The surface covered by the binder combined strands bearing both hydrophobic and charged side chains with a neighbouring helical patch rich in charge. It belonged to a DUF4429 domain-containing protein from Ignavibacteriota, of which this sequence may be a single domain: MLYSIPFSFPETYGGLAETDGIARFDGEHLTLEFQVRDSVFGVVKSEVKEITLPVEEIATVHYKRGRFSGRLSIRSHKIVQEIPVQKGGEFILSFKRRHRDEGEEFASILQLRVSEAKLRRLEGE

The binder was an antibody Fv, numbered sequentially along each chain, and it began as: VH: EVQLVESGGGLVQPGRSLTLSCGASGFTFSSYRMHWVRQAPGKGLEWVSGISRSGKFAGYADSVKGRFIISRDNAKNSLYLHMRSLTAEDTALYYCAKNNEGGRPGHGGLSYWGQGTLVTVSS VL: QSVLTQPPSVSAAPGQKVAISCSGSTSKIERNDVSWYQQFPGTAPKLLLYDDNKRPSGIPDRFSGSKSGTSATLGITGLQTGDEAVYFCSTYLYFSMVLLFGGGTKLTVL

Folding the sequences together gives this model.
């Protein structure tokens, strides 16, 4: 089953860049498709980046449903260099207010599969 | 100038298969999501399928799911629709269409459409 | 029941204005972006509006879009005989990756 949701990275370079993206999850891999634009000198068309993380590379998942947005915090085992804003290996996917319920569902499915992957690793090592 | 040229339509018997092609030019093909939309004679528009920039993710209308496969070859600037188990209800003009926004996945409209290729499914 | 509902036809005189509705649900309309297409007989559809109310280059400002709750509206002012066409609304359902079209509205300019 495939799930997708529009997202942005919050506070990209202190507002000097903008991001728009789609997060996709197929039960095994989290895929982030996004564009980073330099907003200082007007419209600059940049390449769309695509990053794929298997659930085995995800350490924690936490969703915060806010009044005006949903925020999905993800910590990976390794730093993902292409993601423009990270703190201590954690990055945040921000969802618009209208997508908060779908964001919660997306987060729940991702957390379930990450937890199952952790269990398999402990049992099969 | 953006151009989308569909081909591969024709008359086919029920239960048979057909592959449609769409050749693209005038834009960076690999930067855009692509779609197939069909229109039965005298009827409205029906979305058939869409495909991500890389070709890794695809969506399908319920009426074609399991029978049709969308694919793309970014090296050849080509979009395909592989249609199997055709029925009379698949008779339509099939359009190739390009998403509007090159750098913003997941939104926008279908900014450019081809002229369509006609598929007729009849005994 | 995944249908976007449009009136089958509308009409108005040259120079007047018209509104074409597109009714759906919270999951189809309110949560998602609406686009509109114009189609003349024998031709491919043309994108008229996207992201609820944005016009592509070359679309005059007498075409406008709005959205309220579970309904979207295409507004056309200063009607011309050349505006006679079928108008389709469309939504992209982000979560399911599905694109939907309304049934279309035939506009007649009398």
């Amino acid at each position: 089953m495939l799930y997708s949701i529009p997202f942005s990275f919050p506070e990209t370079y202190g507002g000097l860049a903008e991001t728009d993206g789609i997060a996709r999850f197929d039960g095994e891999h989290l895929t982030l498709e996004f564009q980073v634009r330099d907003s200082v000198f007007g419209v600059v068309k940049s390449e769309v980046k695509e990053i794929t993380l298997p659930v085995e590379e995800i350490a924690t998942v936490h969703y915060k449903r806010g009044r005006f947005s949903g925020r999905l915090s993800i910590r990976s085992h390794k730093i993902v260099q292409e993601i423009p804003v990270q703190k201590g290996g954690e990055f945040i996917l921000s969802f618009k207010r209208r997508h908060r319920d779908e964001g919660e569902e997306f987060a729940s499915i991702l957390q379930l599969r990450v937890s199952e992957a952790k269990l398999r690793r402990l049992e099969g090592e | 100038e953006v151009q989308l040229v569909e081909s591969g339509g024709g008359l086919v018997q029920p239960g048979r298969s057909l592959t449609l092609s769409c050749g693209a030019s005038g834009f960076t093909f690999s930067s855009y999501r692509m779609h197939w939309v069909r229109q039965a004679p005298g009827k409205g528009l029906e979305w058939v399928s869409g495909i991500s920039r890389s070709g890794k993710f695809a969506g399908y209308a319920d009426s074609v799911k399991g029978r049709f496969i969308i694919s793309r070859d970014n090296a050849k600037n080509s979009l395909y629709l592989h249609m199997r188990s055709l029925t009379a209800e698949d008779t339509a003009l099939y359009y190739c269409a390009k998403n509007n926004e090159g750098g913003r996945p997941g939104h926008g409209g279908l900014s450019y459409w081809g002229q369509g290729t006609l598929v007729t499914v009849s005994s | 029941q995944s249908v976007l509902t449009q009136p089958p036809s509308v009409s108005a005189a040259p120079g007047q204005k018209v509104a074409i509705s597109c009714s759906g649900s919270t999951s189809k309309i309110e949560r998602n972006d609406v686009s509109w297409y114009q189609q003349f007989p024998g031709t491919a559809p043309k994108l008229l509006l996207y992201d609820d109310n944005k016009r592509p280059s070359g679309i005059p400002d007498r075409f406008s879009g709005s959205k309220s709750g579970t309904s979207a509206t295409l507004g056309i002012t200063g009607l011309q005989t050349g505006d006679e066409a079928v108008y389709f609304c469309s939504t992209y359902l982000y979560f399911s990756m599905v694109l939907l079209f309304g049934g279309g509205t035939k506009l007649t300019v009398l």

All structures and binding effects described here were computed, and none was measured.

The first mutant combined heavy Pro105 to Ile, light Arg31 to Ser and light Phe95 to Gly, and was predicted to weaken binding greatly. No reliable complex emerged. In the starting design, the CDR-H3 proline rested on target Gly21 and the CDR-L1 arginine formed a salt bridge with target Asp101. Phe95, in CDR-L3, lay against target Tyr3, Glu102, Glu105 and Phe106 while hydrogen-bonding backbone to backbone with Ser4. Losing a charge and an aromatic ring was plausibly costly, though the effects could not be separated.

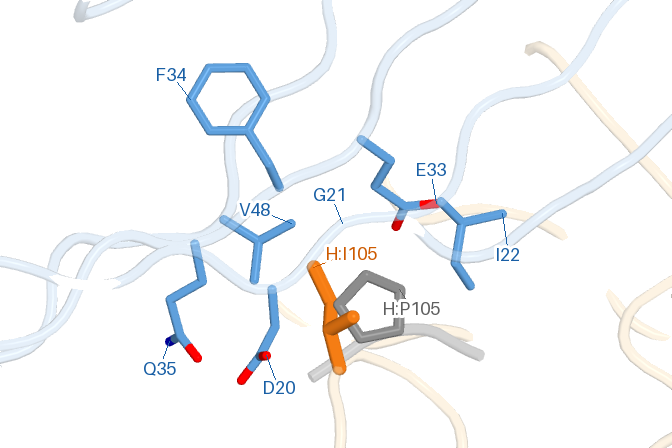
Heavy Pro105 to Ile near target Gly21, Ile22 and Gln35, with the old side chain gray, the new one orange and target residues blue. The close-ups each come from a single predicted structure, whose polar contacts are dashed; the description keeps to bonds found in a majority of the models.

With heavy Gly103 to Arg and light Asp33 to Thr, predicted affinity decreased sharply. The CDR-H3 glycine had only grazed target Gln35 and Val48, whereas the CDR-L1 aspartate had paired with target Arg98. Neutral threonine could not supply that salt bridge, but without a dependable pose this explanation remained tentative.

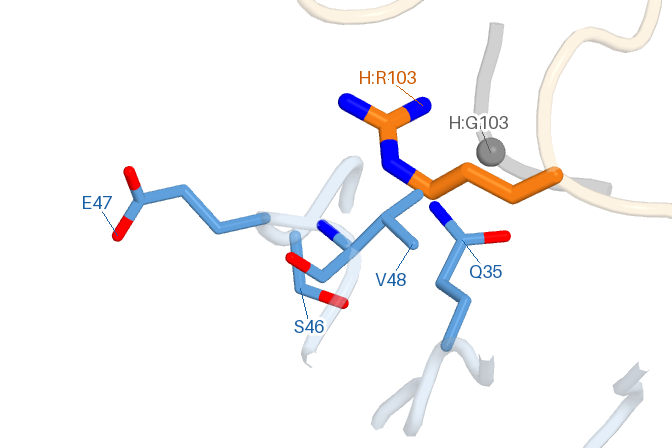
Heavy Gly103 to Arg near target Gln35 and Val48, with the mutant laid onto the earlier design's pose.

Heavy Gly106 to Leu with light Ser96 to Lys came out ahead in the prediction and became the running best. The CDR-H3 glycine had merely brushed target Ile22, while leucine packed against target Lys96, whose long side chain offers a nonpolar stem. The new CDR-L3 lysine, like the serine before it, had no lasting contact in this model. Heavy Arg104 also gained a salt bridge to target Glu18, so the added packing was only one possible cause.

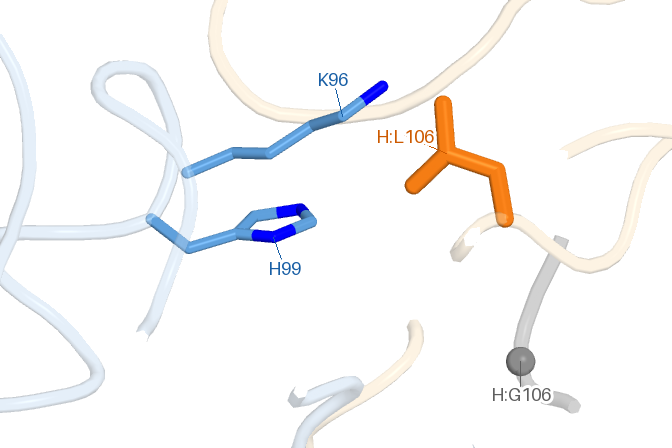
Heavy Gly106 to Leu beside target Lys96 and His99, with the old binder laid onto the new pose.

Light Arg31 to Lys with light Phe95 to Leu was predicted to impair binding severely. The mutant could not be placed reliably on the target. Although charge and hydrophobicity were conserved, lysine lacked the flat guanidinium group that had met target Asp101, and leucine lacked the ring that had spanned target Tyr3 and the helical patch. Shape may have mattered at either site.

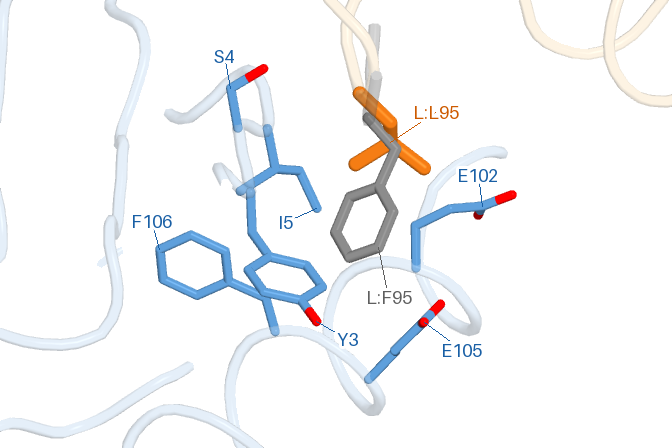
Light Phe95 to Leu among target Tyr3, Ser4, Glu102, Glu105 and Phe106.

For heavy Ser52 to Thr, Asn99 to Glu and Leu110 to Met together, predicted binding was stronger, and all three were carried forward. Position 52, in CDR-H2, remained at the fringe of target Arg24, and neither CDR-H3 position engaged the target. Elsewhere, heavy Pro105 gained packing on target Phe34 and Gln35, and heavy Leu106 on Ile22. Heavy Arg104 lost its hold on target Glu18 and Arg37, and heavy Ser54 its hydrogen bond to Glu50. The mutations may have acted indirectly by reseating CDR-H3.

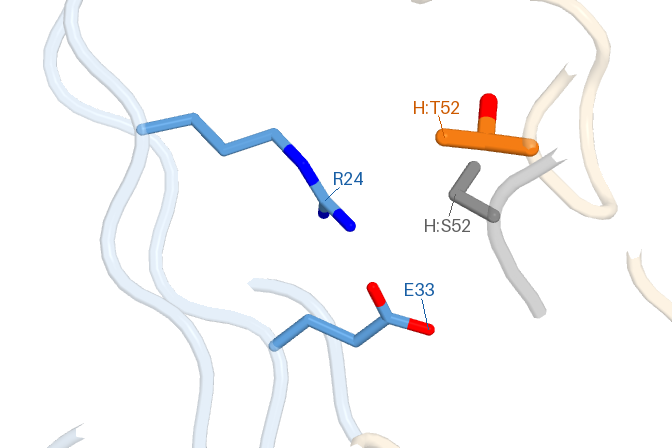
Heavy Ser52 to Thr near target Arg24 and Glu33.

Light Glu30 to Tyr with light Asp33 to Leu fell far behind the running best in the prediction. Tyrosine packed on target Arg98, which the glutamate had scarcely reached, but leucine gave up the salt bridge to that residue. Packing apparently could not make up for the two acids removed from CDR-L1. Heavy Arg33 also came close to the similarly charged target Arg24.

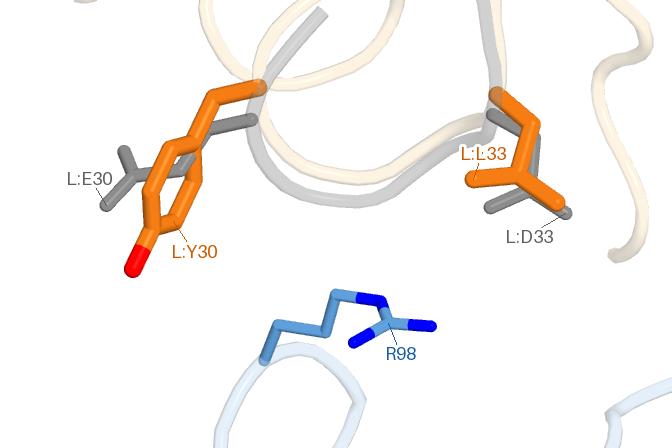
Light Glu30 to Tyr and Asp33 to Leu beside target Arg98.

Predicted affinity decreased with light Glu30 to His and light Tyr94 to Phe. Histidine made a hydrogen bond involving backbone with target Arg98. In CDR-L3, phenylalanine kept the tyrosine's contacts with target Ser4 and Pro6 but exchanged Ile22 for Ile5, His99 and Glu102. Heavy Pro105 left target Phe34 and Gln35, and heavy Arg33 again approached Arg24, suggesting that the new contacts came at the expense of the heavy chain's fit.

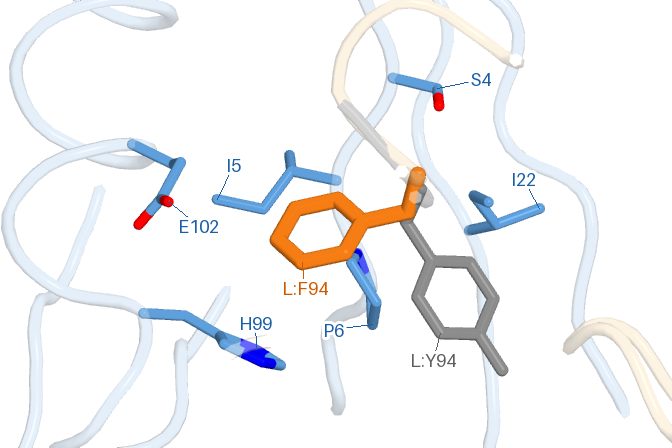
Light Tyr94 to Phe among target Ser4, Pro6, Ile22, His99 and Glu102.

Heavy Phe57 to Tyr with light Phe95 to Tyr was predicted to weaken binding greatly. In CDR-H2, Tyr57 preserved the packing on target Leu2, Arg24 and Thr31 and added hydrogen bonds to Asp26 and Thr31. Light Tyr95 hydrogen-bonded to target Glu105 but lost both the Phe106 packing and the backbone bond to Ser4. Those losses made position 95 the likelier cause, perhaps because accommodating the hydroxyl displaced the ring.

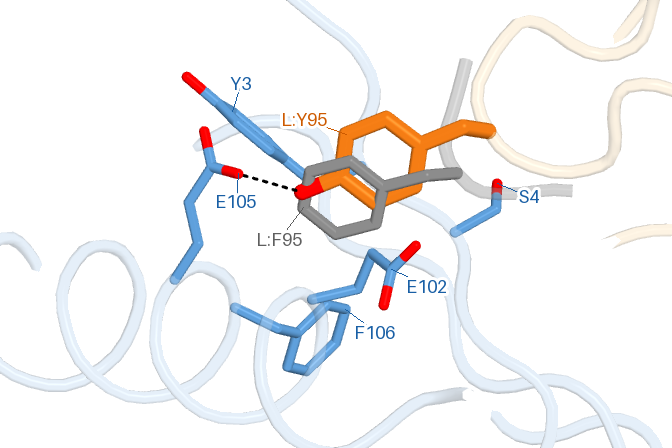
Light Phe95 to Tyr near target Tyr3, Ser4, Glu105 and Phe106.

Heavy His107 to Phe with heavy Gly108 to Thr was predicted to improve binding, giving a new running best. Neither CDR-H3 position held a contact with the target before or after, although heavy Pro105 now also packed on target Glu33. Replacing a flexible glycine might have steadied the loop, but the contacts alone explained little.

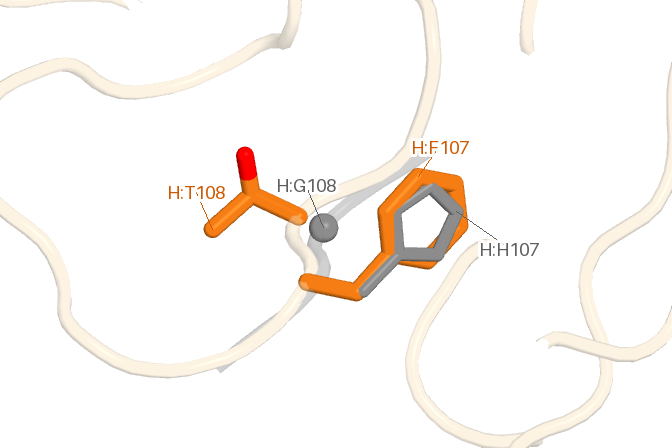
Heavy His107 to Phe and Gly108 to Thr, with no target residue near enough to be drawn.

With heavy Phe57 to Ile and light Glu30 to Lys, predicted binding was weaker. The smaller isoleucine still met target Leu2 and Arg24 but no longer reached Thr31, and neighbouring heavy Lys56 lost a hydrogen bond to target Thr52. Light position 30 stayed on the margin of target Arg98, now with the same charge. Reduced packing and repulsion could both have contributed.

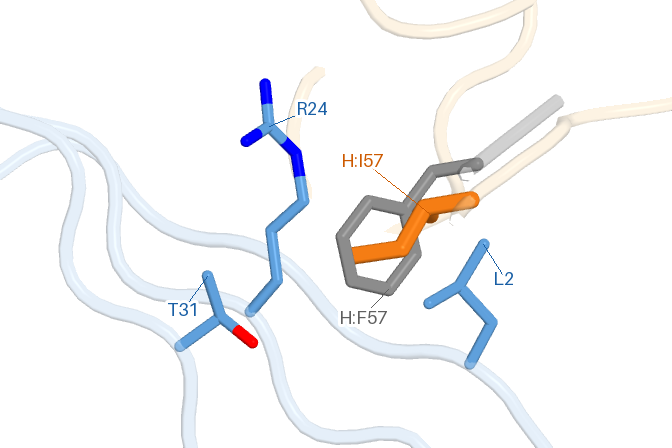
Heavy Phe57 to Ile against target Leu2, Arg24 and Thr31.

Light Asp52 to Asn with light Tyr94 to Leu came out far behind in the prediction. Position 52, in CDR-L2, had no persistent contact either way, and leucine retained the tyrosine's contacts with target Ser4, Pro6 and Ile22. These local contacts did not explain the drop. However, heavy Pro105 shifted from target Glu33, Phe34 and Gln35 toward Ile22, hinting, as the phenylalanine mutant had, that Tyr94 helped position CDR-H3.

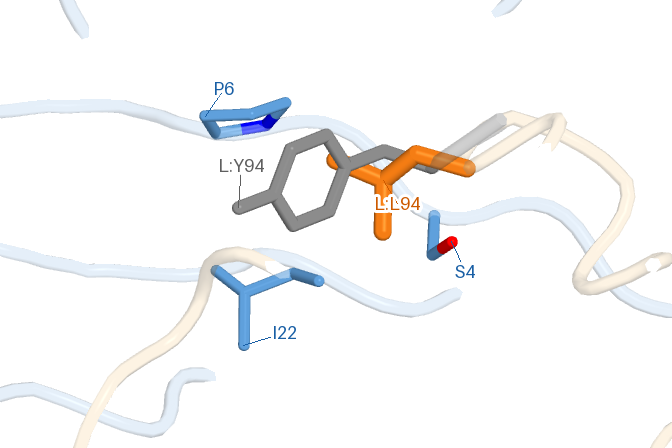
Light Tyr94 to Leu beside target Ser4, Pro6 and Ile22.

Light Asp33 to Tyr, Phe95 to Met and Lys96 to Phe together were predicted to impair binding. Tyrosine traded the salt bridge for packing on target Arg98 and His99 and a hydrogen bond to His99, while light Asp52 took over the pairing with Arg98. Flexible methionine reproduced the contacts of Phe95, and Phe96 lay on target Tyr3, as the lysine by then did. Such compensation may have limited the loss.

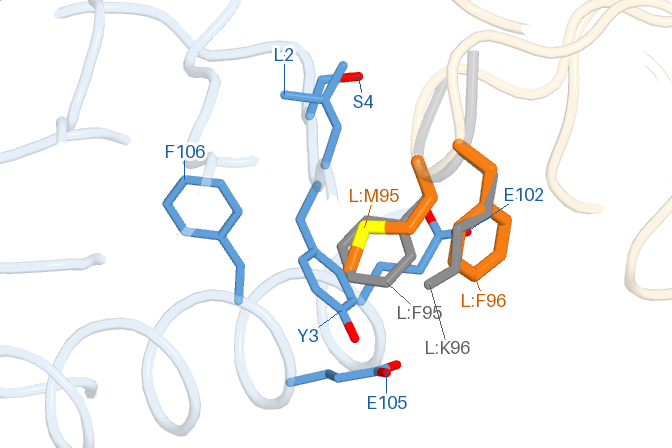
Light Phe95 to Met and Lys96 to Phe near target Tyr3, Ser4, Glu102 and Phe106.

Predicted affinity decreased steeply for heavy Arg33 to Ser, heavy Pro105 to Glu and light Phe95 to Leu. No trustworthy pose was obtained. The CDR-H1 arginine had only skimmed target Glu33, but the proline had been nestled among target Asp20, Gly21, Glu33, Phe34 and Gln35. A glutamate there would probably face repulsion from those acids, in addition to any cost of losing the ring at light position 95.

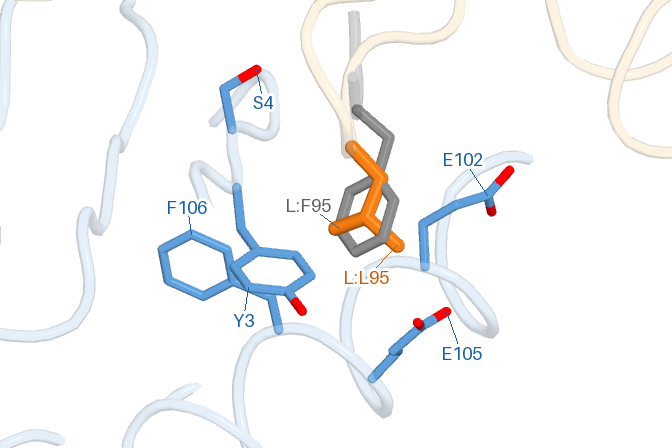
Light Phe95 to Leu near target Tyr3, Glu102, Glu105 and Phe106.

Heavy Arg53 to Gly, heavy Phe57 to Leu and light Phe95 to Ile made predicted binding much weaker. The model found no convincing placement. Arg53, in CDR-H2, had formed a salt bridge with target Glu33 and leaned on Val48, and glycine could do neither. Both phenylalanines were also replaced, so the loss could not be assigned to one site.

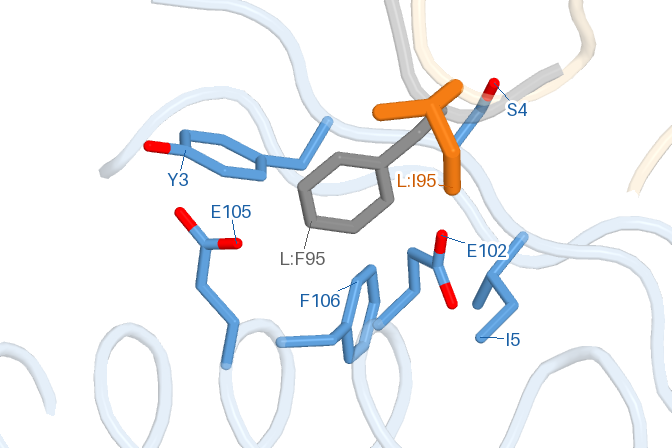
Light Phe95 to Ile near target Tyr3, Ile5, Glu102 and Phe106.

Heavy Lys56 to Thr, heavy Gly103 to Glu and light Lys96 to Ile left predicted binding about the same, and they were not kept. Threonine lost the hydrogen bond to target Thr52, and isoleucine left target Tyr3 for a faint contact with Leu2. Glutamate preserved the glycine's backbone hydrogen bond to target Gln35. These positions seemed tolerant, unless opposing effects cancelled.

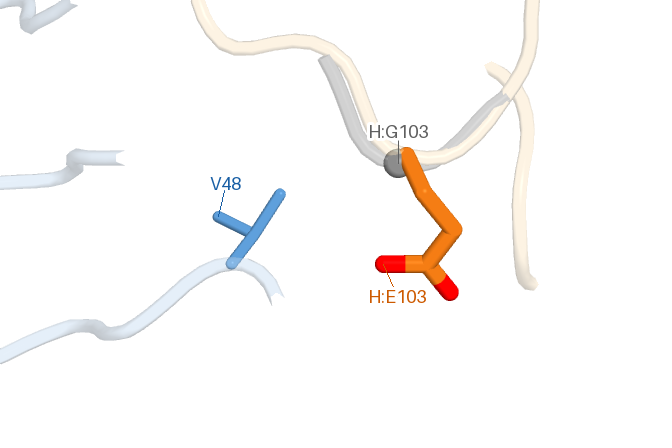
Heavy Gly103 to Glu near target Val48.

The best design overall carried heavy Ser52 to Thr, Asn99 to Glu, Gly106 to Leu, His107 to Phe, Gly108 to Thr and Leu110 to Met, with light Ser96 to Lys. Its interface was modelled with confidence, and its predicted binding was far stronger than at the start. Its sequence was: VH: EVQLVESGGGLVQPGRSLTLSCGASGFTFSSYRMHWVRQAPGKGLEWVSGITRSGKFAGYADSVKGRFIISRDNAKNSLYLHMRSLTAEDTALYYCAKENEGGRPLFTGMSYWGQGTLVTVSS VL: QSVLTQPPSVSAAPGQKVAISCSGSTSKIERNDVSWYQQFPGTAPKLLLYDDNKRPSGIPDRFSGSKSGTSATLGITGLQTGDEAVYFCSTYLYFKMVLLFGGGTKLTVL

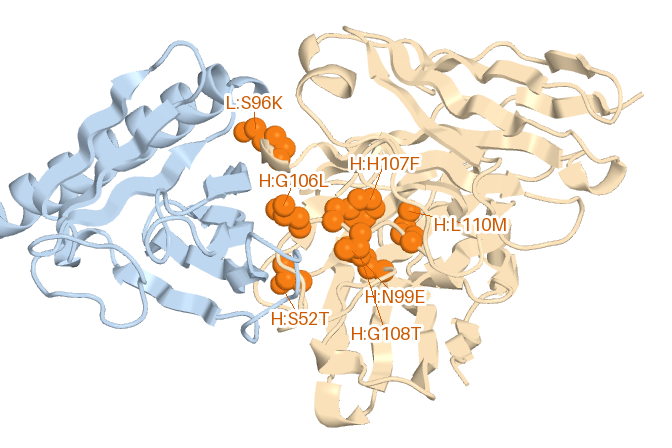
The whole final complex, with the target pale blue, the binder pale orange and side chains that differ from the start as orange spheres.

Although no mutation was tested alone, the predictions favored a consistent pattern. On the light chain, they favored Phe95 between target Tyr3 and Phe106, Tyr94 over Pro6 and Ile22, and backbone hydrogen bonds from both to Ser4. Beside these, light Arg31 and Asp33 supplied opposite charges to target Asp101 and Arg98. On the heavy chain, they favored Arg53 against target Glu33, an aromatic ring at 57 over Leu2, Arg24 and Thr31, compact Pro105 on the strands, and hydrophobic Leu106 against Pro6 and Ile22. They disfavored mutants that shrank or hydroxylated light Phe95, replaced light Tyr94 or heavy Pro105, or removed acids near target Arg98. The predicted gains came from keeping the original anchors while changing residues that had made little or no contact, chiefly in CDR-H3.